# Fitting a nanobody to ribosomal protein L30e

An exposed helix offers a binder an awkward mixture of greasy side chains, which favor burial, and polar groups, which need new hydrogen-bond partners when water is displaced. This was the problem on archaeal 50S ribosomal protein L30e, where the site included a helix and the loop and strand that follow it. Every structure and every conclusion about binding here came from computational prediction, not measurement.

Target sequence: MSESKSKMTLLNQNLRVLVKTGKIVMGEKNVLRNLRTGQVKLLILAGNMPAAKKAEVLHQVSLQNRKVEVFSYPGSSIDLGNQAGRPHMVSAIAVEQAGDSKILDVVKEFS

Starting nanobody: QVQLQESGGGLVQAGGSLRLSCAASGRTSGIVTMGWFRQAPGKEREFVAAILLSIGLPNYADSVKGRFTISRDNAKNTVYLQMNSLKPEDTAVYYCAAYAEPSSSGAYRYWGQGTQVTVSS

Predicted starting complex, target first:
Amino acid sequence: MSESKSKMTLLNQNLRVLVKTGKIVMGEKNVLRNLRTGQVKLLILAGNMPAAKKAEVLHQVSLQNRKVEVFSYPGSSIDLGNQAGRPHMVSAIAVEQAGDSKILDVVKEFS
Amino acid sequence: QVQLQESGGGLVQAGGSLRLSCAASGRTSGIVTMGWFRQAPGKEREFVAAILLSIGLPNYADSVKGRFTISRDNAKNTVYLQMNSLKPEDTAVYYCAAYAEPSSSGAYRYWGQGTQVTVSS
Repeated sequence: MSESKSKMTLLNQNLRVLVKTGKIVMGEKNVLRNLRTGQVKLLILAGNMPAAKKAEVLHQVSLQNRKVEVFSYPGSSIDLGNQAGRPHMVSAIAVEQAGDSKILDVVKEFS
Repeated sequence: QVQLQESGGGLVQAGGSLRLSCAASGRTSGIVTMGWFRQAPGKEREFVAAILLSIGLPNYADSVKGRFTISRDNAKNTVYLQMNSLKPEDTAVYYCAAYAEPSSSGAYRYWGQGTQVTVSS
């Protein structure tokens, strides 16, 4: 067992708990709108997000008064969607509350 | 590392204009957004303006919209803040800041030392 496989398993487990028990918003448009409320603590971005789009998202993060942690999920939007229990691609998740998950800690220690 | 150097501050009468410059040096390739913040004595630091370097998209605080213009010169790694119709309320130390990747923090990572702008009535 490699450390990276264990980290990925832990990350995905916490993503599933986050979706079930946390306060989150999914989808690029919804996340951008949600950022303006000032309640977002963590932004999860799909690893295959196009660079131009990612730069626009990061620009909006930089405009917020609250610190918003940004995590690049090491899988595609298809992979992130699967872990979120959705039948479609998910390019971004905004986290306001982690619920029962340890997602905020897991993303800090992932790299 | 990125270093930011502000210039262009000074004393000006109300209604006047100043142009601030911020030159970035060092490892600038990861910078996404550059911006300006200001802090008056006894007050919290506040956002003034920011520009997305890739496409030149600006954003402004409501208090300066219509009076201040942020722009960029990517060839010089420099951003500018043109401040028109200045008011005594604009008196503050103005800081240049840069938001860069990669970051697990959502904060502006690099800051200049600040330049004083004083607007007399």

Numbering runs sequentially along each chain, without an antibody numbering scheme. Initially, the binder's V32 and T33 (CDR1), L52 and N59 (CDR2), and Y99, E101 and Y108 (CDR3) met the target helix from K54 to L63, joined by framework residue F47. All mutations were made in the binder, each design starting from the best so far, called the template.

## Design 1: Y99I and S105Y

Predicted affinity decreased sharply with Y99I and S105Y, both in CDR3. Binder Y99 had lain against target L58, V61 and S62, while S105 only grazed target K67 and V68. The variant could not be placed with confidence. Isoleucine may have covered the helix less well than a broad aromatic ring, but the two effects could not be separated.

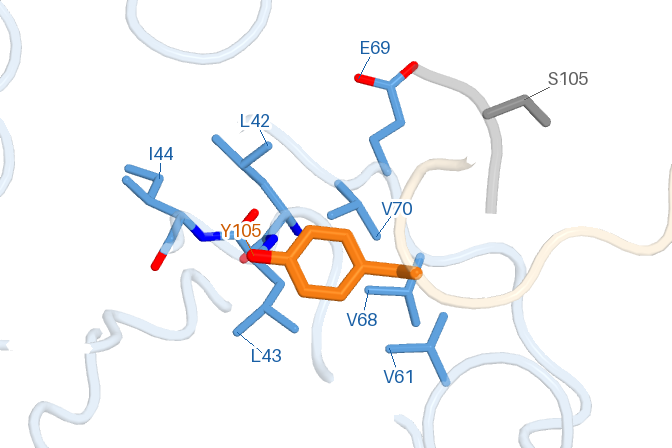
S105Y, overlaid on the earlier pose near target V61, V68, E69 and V70, with the old side chain gray, the new one orange and target residues blue. These views use one predicted model apiece and draw its polar contacts as dashes; the description keeps to bonds found in a majority of the models.

## Design 2: Y99I and S104P

Pairing Y99I with S104P also ranked far lower. Binder S104 had merely brushed target E69 and V70, and again no reliable pose emerged. Proline could have constrained CDR3, although the shared loss of Y99 was the simpler explanation for both results.

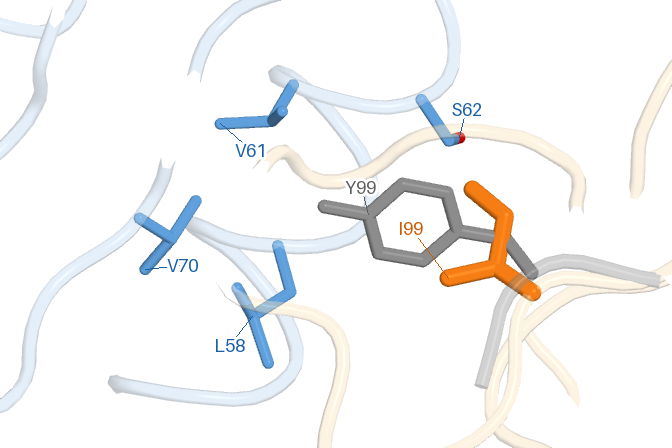
Y99I, overlaid on the earlier pose beside target L58, V61, S62 and V70.

## Design 3: P102V, S105Y and Y108G

The CDR3 mutations P102V, S105Y and Y108G had a strongly positive predicted effect, and this design became the template. The pose shifted. Binder Y105 settled against target F71, P74 and F110, a nonpolar patch well suited to a ring, and formed a backbone-to-backbone hydrogen bond with target S72.

Y108G gave up packing and a hydrogen bond with target S62, but binder R109 gained a bond to that residue's backbone, and the backbone of binder F47 bonded to target N65. Position 102 had no lasting contact before or after. Removing a proline and adding a glycine may have let the loop rearrange, though no mutation could be credited alone.

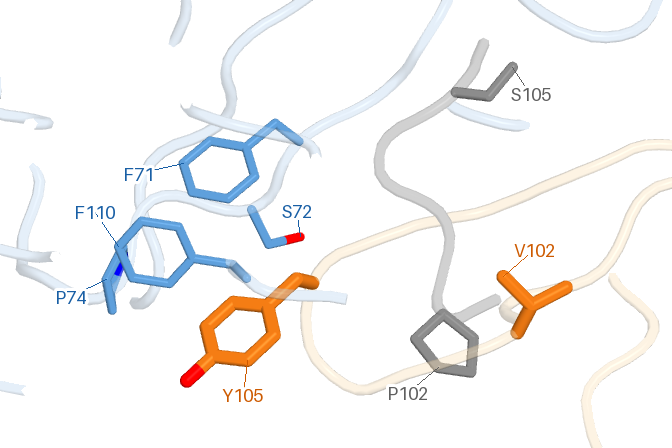
S105Y and P102V with target F71, S72, P74 and F110, the old binder overlaid on the new pose.

## Design 4: V32I and T33R

In CDR1, V32I and T33R were predicted to diminish binding greatly. Binder V32 had touched target A55 and L58, while T33 sat against target H59 and S62 and hydrogen-bonded to the histidine. The variant's placement was uncertain, perhaps because larger side chains crowded this close approach to the helix.

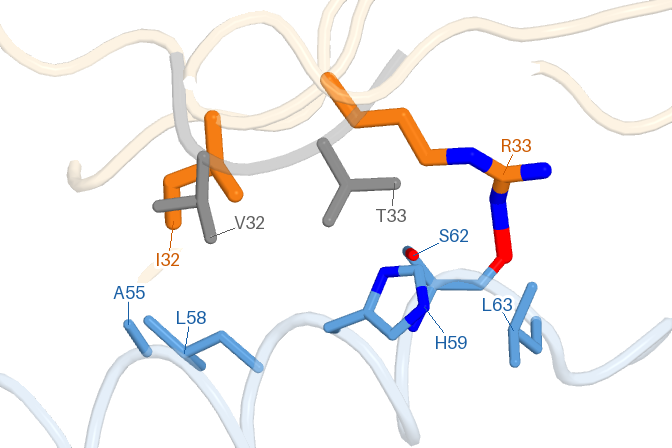
T33R and V32I beside target A55, L58, H59, S62 and L63.

## Design 5: Y105S and G106S

With Y105S and G106S, the design ranked lower. Binder S105 kept the backbone bond to target S72 and contact with F71, but no longer reached P74 or F110. Position 106 skimmed target V70 either way, so the lost ring was the likelier cause.

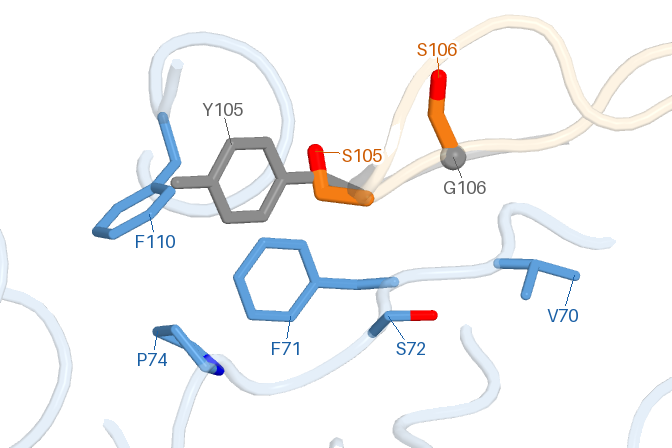
Y105S and G106S near target V70, F71, S72, P74 and F110.

## Design 6: I51A, L52Q and Y105F

The predicted effect of I51A, L52Q and Y105F was negative. Binder F105 preserved the tyrosine's contacts, and position 51 stayed at the fringe of target H59. Binder L52 had covered target A55, E56 and H59, whereas Q52 met only the histidine. Although binder V32 gained contact with that histidine, a polar amide probably replaced leucine's hydrophobic surface poorly.

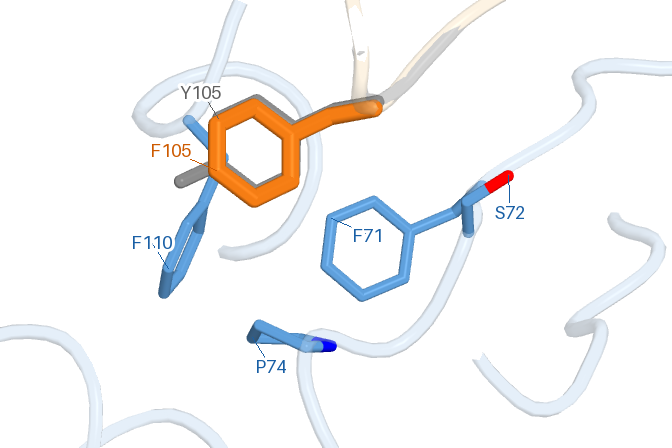
Y105F against target F71, S72, P74 and F110.

## Design 7: G106S and R109H

Together, G106S and R109H were predicted to boost binding, and both entered the template. Binder R109 had hydrogen-bonded to the backbone of target S62 and Q64. H109 kept only the S62 bond but also rested against that residue, suggesting that a compact ring suited the helix end. Binder S106, like the glycine, hardly met target V70, so contacts did not reveal its contribution.

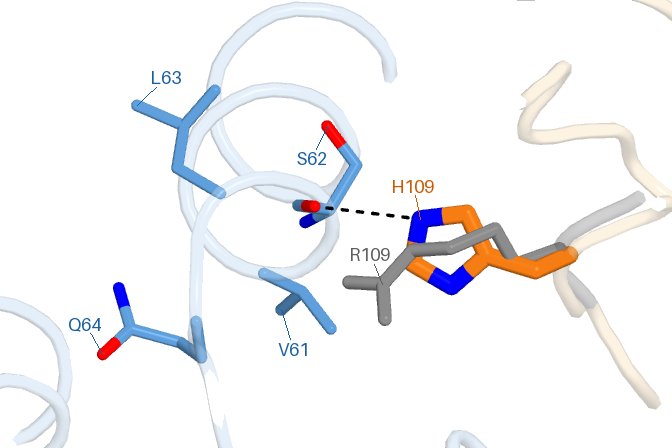
R109H beside target V61, S62, L63 and Q64.

## Design 8: T33V, L57G and S104R

Predicted affinity fell steeply with T33V, L57G and S104R, and no dependable pose remained. Binder L57 and S104 had been marginal neighbors of target H59 and S72, respectively. Valine resembles threonine in shape but lacks its hydroxyl, so losing the side chain's ability to bond to target H59 was one plausible cause.

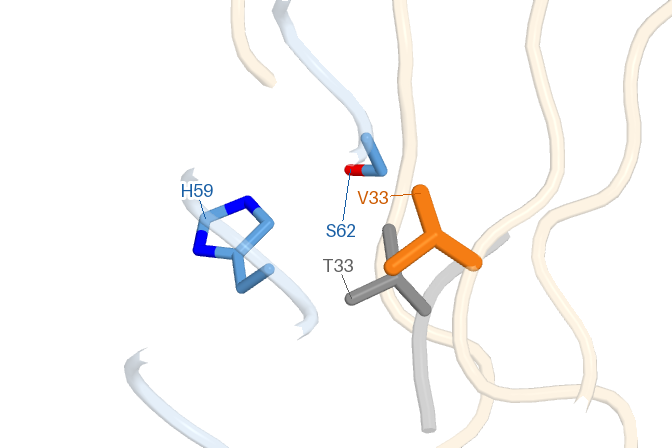
T33V next to target H59 and S62.

## Design 9: I51L and Y99G

The combination of I51L and Y99G ranked much lower. Binder I51 had scarcely reached target H59, whereas glycine at 99 removed the whole side chain covering target L58, V61 and S62. That gap may explain why the complex could not be modelled confidently.

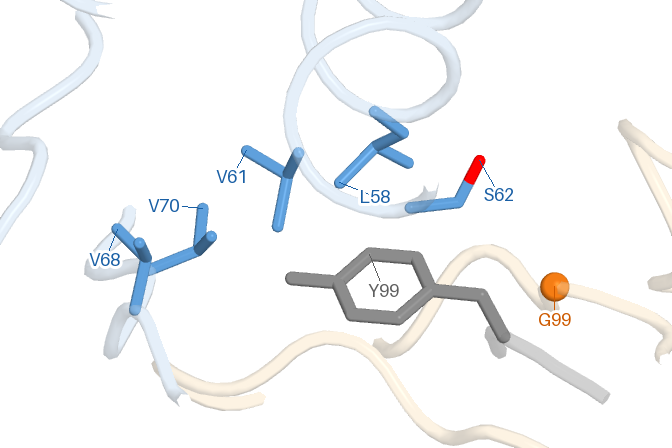
Y99G with target L58, V61, S62, V68 and V70.

## Design 10: T33N, Y99L and A107Y

T33N, Y99L and A107Y had a strongly negative predicted effect. Binder Y107 gained packing with target K54, L58 and V70 and a backbone bond to V70, where alanine had made only glancing contact. N33 hydrogen-bonded to target H59 and S62 but stopped packing against the serine.

Meanwhile, binder L99 missed target V61, binder E101 left target L58, and binder H109 lost its bond to target S62. The new contacts apparently did not repay the disturbance to the old ones.

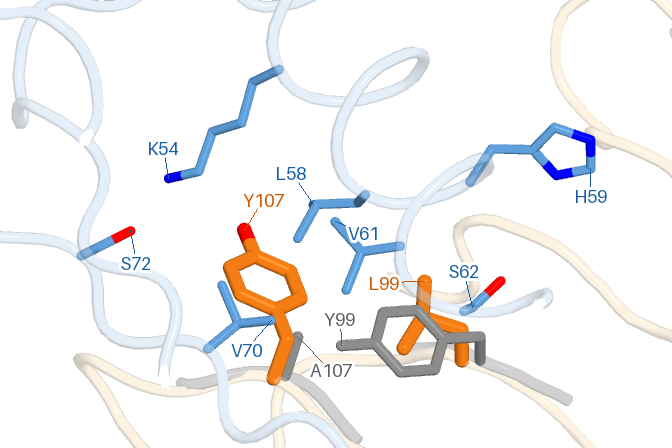
Y99L and A107Y among target K54, L58, V61, S62 and V70.

## Design 11: L52I and N59G

In CDR2, L52I and N59G decreased predicted affinity markedly and left the pose unresolved. Binder N59 had hydrogen-bonded to target H59 and touched target L63, which glycine has no side chain to do. Isoleucine, branching nearer the backbone than leucine, may also have fitted target A55, E56 and H59 less well.

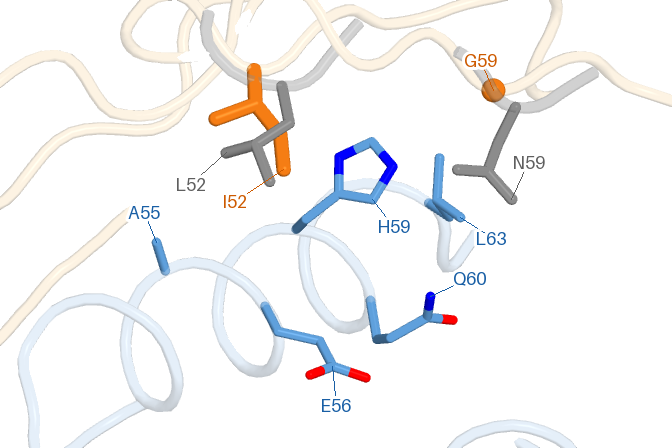
L52I and N59G facing target A55, E56, H59, Q60 and L63.

## Design 12: E101Q and Y105S

E101Q with Y105S ranked below the template. Binder Q101 exchanged contact with target L58 for hydrogen bonds to target K54 and S72. Binder S105 retained only target F71, and the backbone bond to target S72 passed to binder S104. Binder A107 gained a backbone bond to target K67 and contact with V70. As in design 5, uncovering target P74 and F110 was a likely cost, which the added polar contacts did not offset.

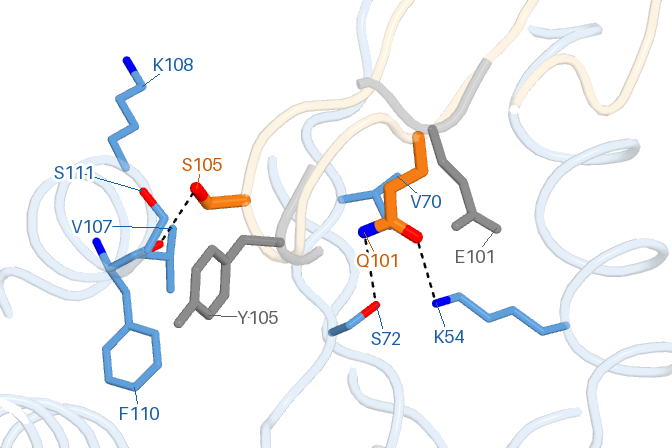
Y105S and E101Q near target K54, V70, S72 and F110, the old binder overlaid on the new pose.

## Design 13: T33H, Y99W and S106Y

Introducing T33H, Y99W and S106Y was predicted to diminish binding severely, and no trustworthy pose was found. All three added bulk: binder position 33 beside target H59 and S62, position 99 over L58, V61 and S62, and position 106 near V70. Crowding was a reasonable, unproven explanation.

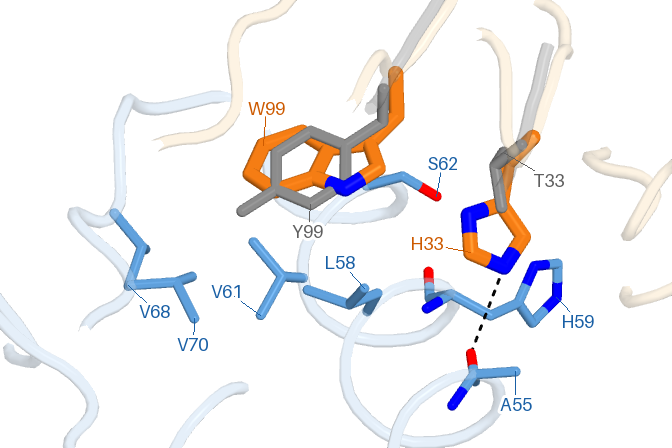
Y99W and T33H beside target L58, H59, V61 and S62.

## Design 14: L52F, S104N and Y105P

A large decrease in predicted affinity followed L52F, S104N and Y105P, with no credible placement. Binder S104 had been peripheral, but phenylalanine at 52 may have been too broad for its place on the helix. Proline at 105 removed both the ring that met target F71, P74 and F110 and a backbone NH that could pair with S72.

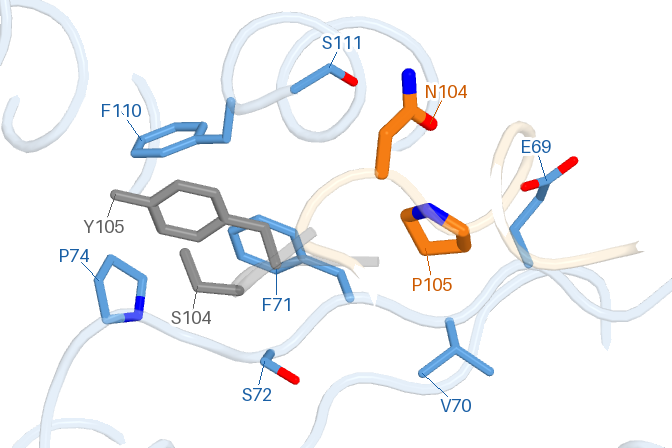
Y105P and S104N, overlaid on the earlier pose near target F71, S72, P74 and F110.

## Design 15: L52H, L57T and H109S

The design carrying L52H, L57T and H109S ranked far lower. Binder H52, like Q52 earlier, kept target H59 but lost A55 and E56. Binder S109 lost both packing and hydrogen bonding with target S62, while position 57 remained marginal. Weakening the grip at both ends of this helical stretch probably accounted for the drop.

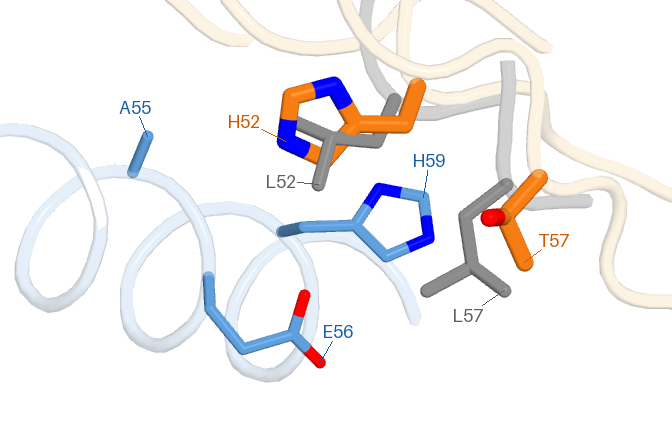
L52H and L57T beside target A55, E56 and H59.

## Design 16: A50V and E101P

For A50V and E101P, the predicted effect was strongly negative. Binder V50 made fuller contact with target L63 than alanine had, but P101 lost target L58. Binder T33 switched its hydrogen bond from target H59 to S62, and binder V32 and L52 both left target A55. Either added bulk or a stiffer CDR3 could have unsettled the fit.

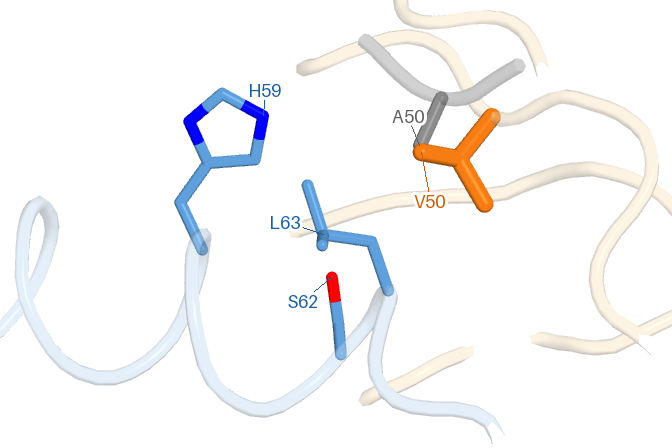
A50V near target H59, S62 and L63.

## What the predictions favored

Design 7 was best overall and ranked far above the start, with a confidently modelled interface. It carried P102V, S105Y, G106S, Y108G and R109H.

Final nanobody: QVQLQESGGGLVQAGGSLRLSCAASGRTSGIVTMGWFRQAPGKEREFVAAILLSIGLPNYADSVKGRFTISRDNAKNTVYLQMNSLKPEDTAVYYCAAYAEVSSYSAGHYWGQGTQVTVSS

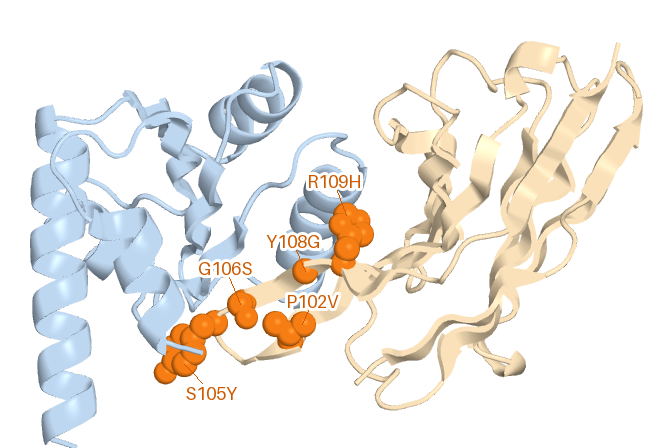
The final complex, with the target pale blue, the binder pale orange and side chains that differ from the start as orange spheres.

Because mutations always came in groups, these preferences were inferred. On the helix, the predictions favored nonpolar cover from binder V32 over target A55 and L58, L52 over A55, E56 and H59, F47 over L63, and Y99 over L58, V61 and S62. Target H59 was best served by the small polar binder residues T33 and N59. Binder H109 suited target S62, and binder E101 stayed against target L58.

Beyond the helix, they favored an aromatic ring at binder position 105, covering target F71, P74 and F110 while its backbone paired with S72. The changes to avoid were replacing binder T33, L52 or Y99, putting serine or proline at 105, and gaining hydrogen bonds at the expense of established packing.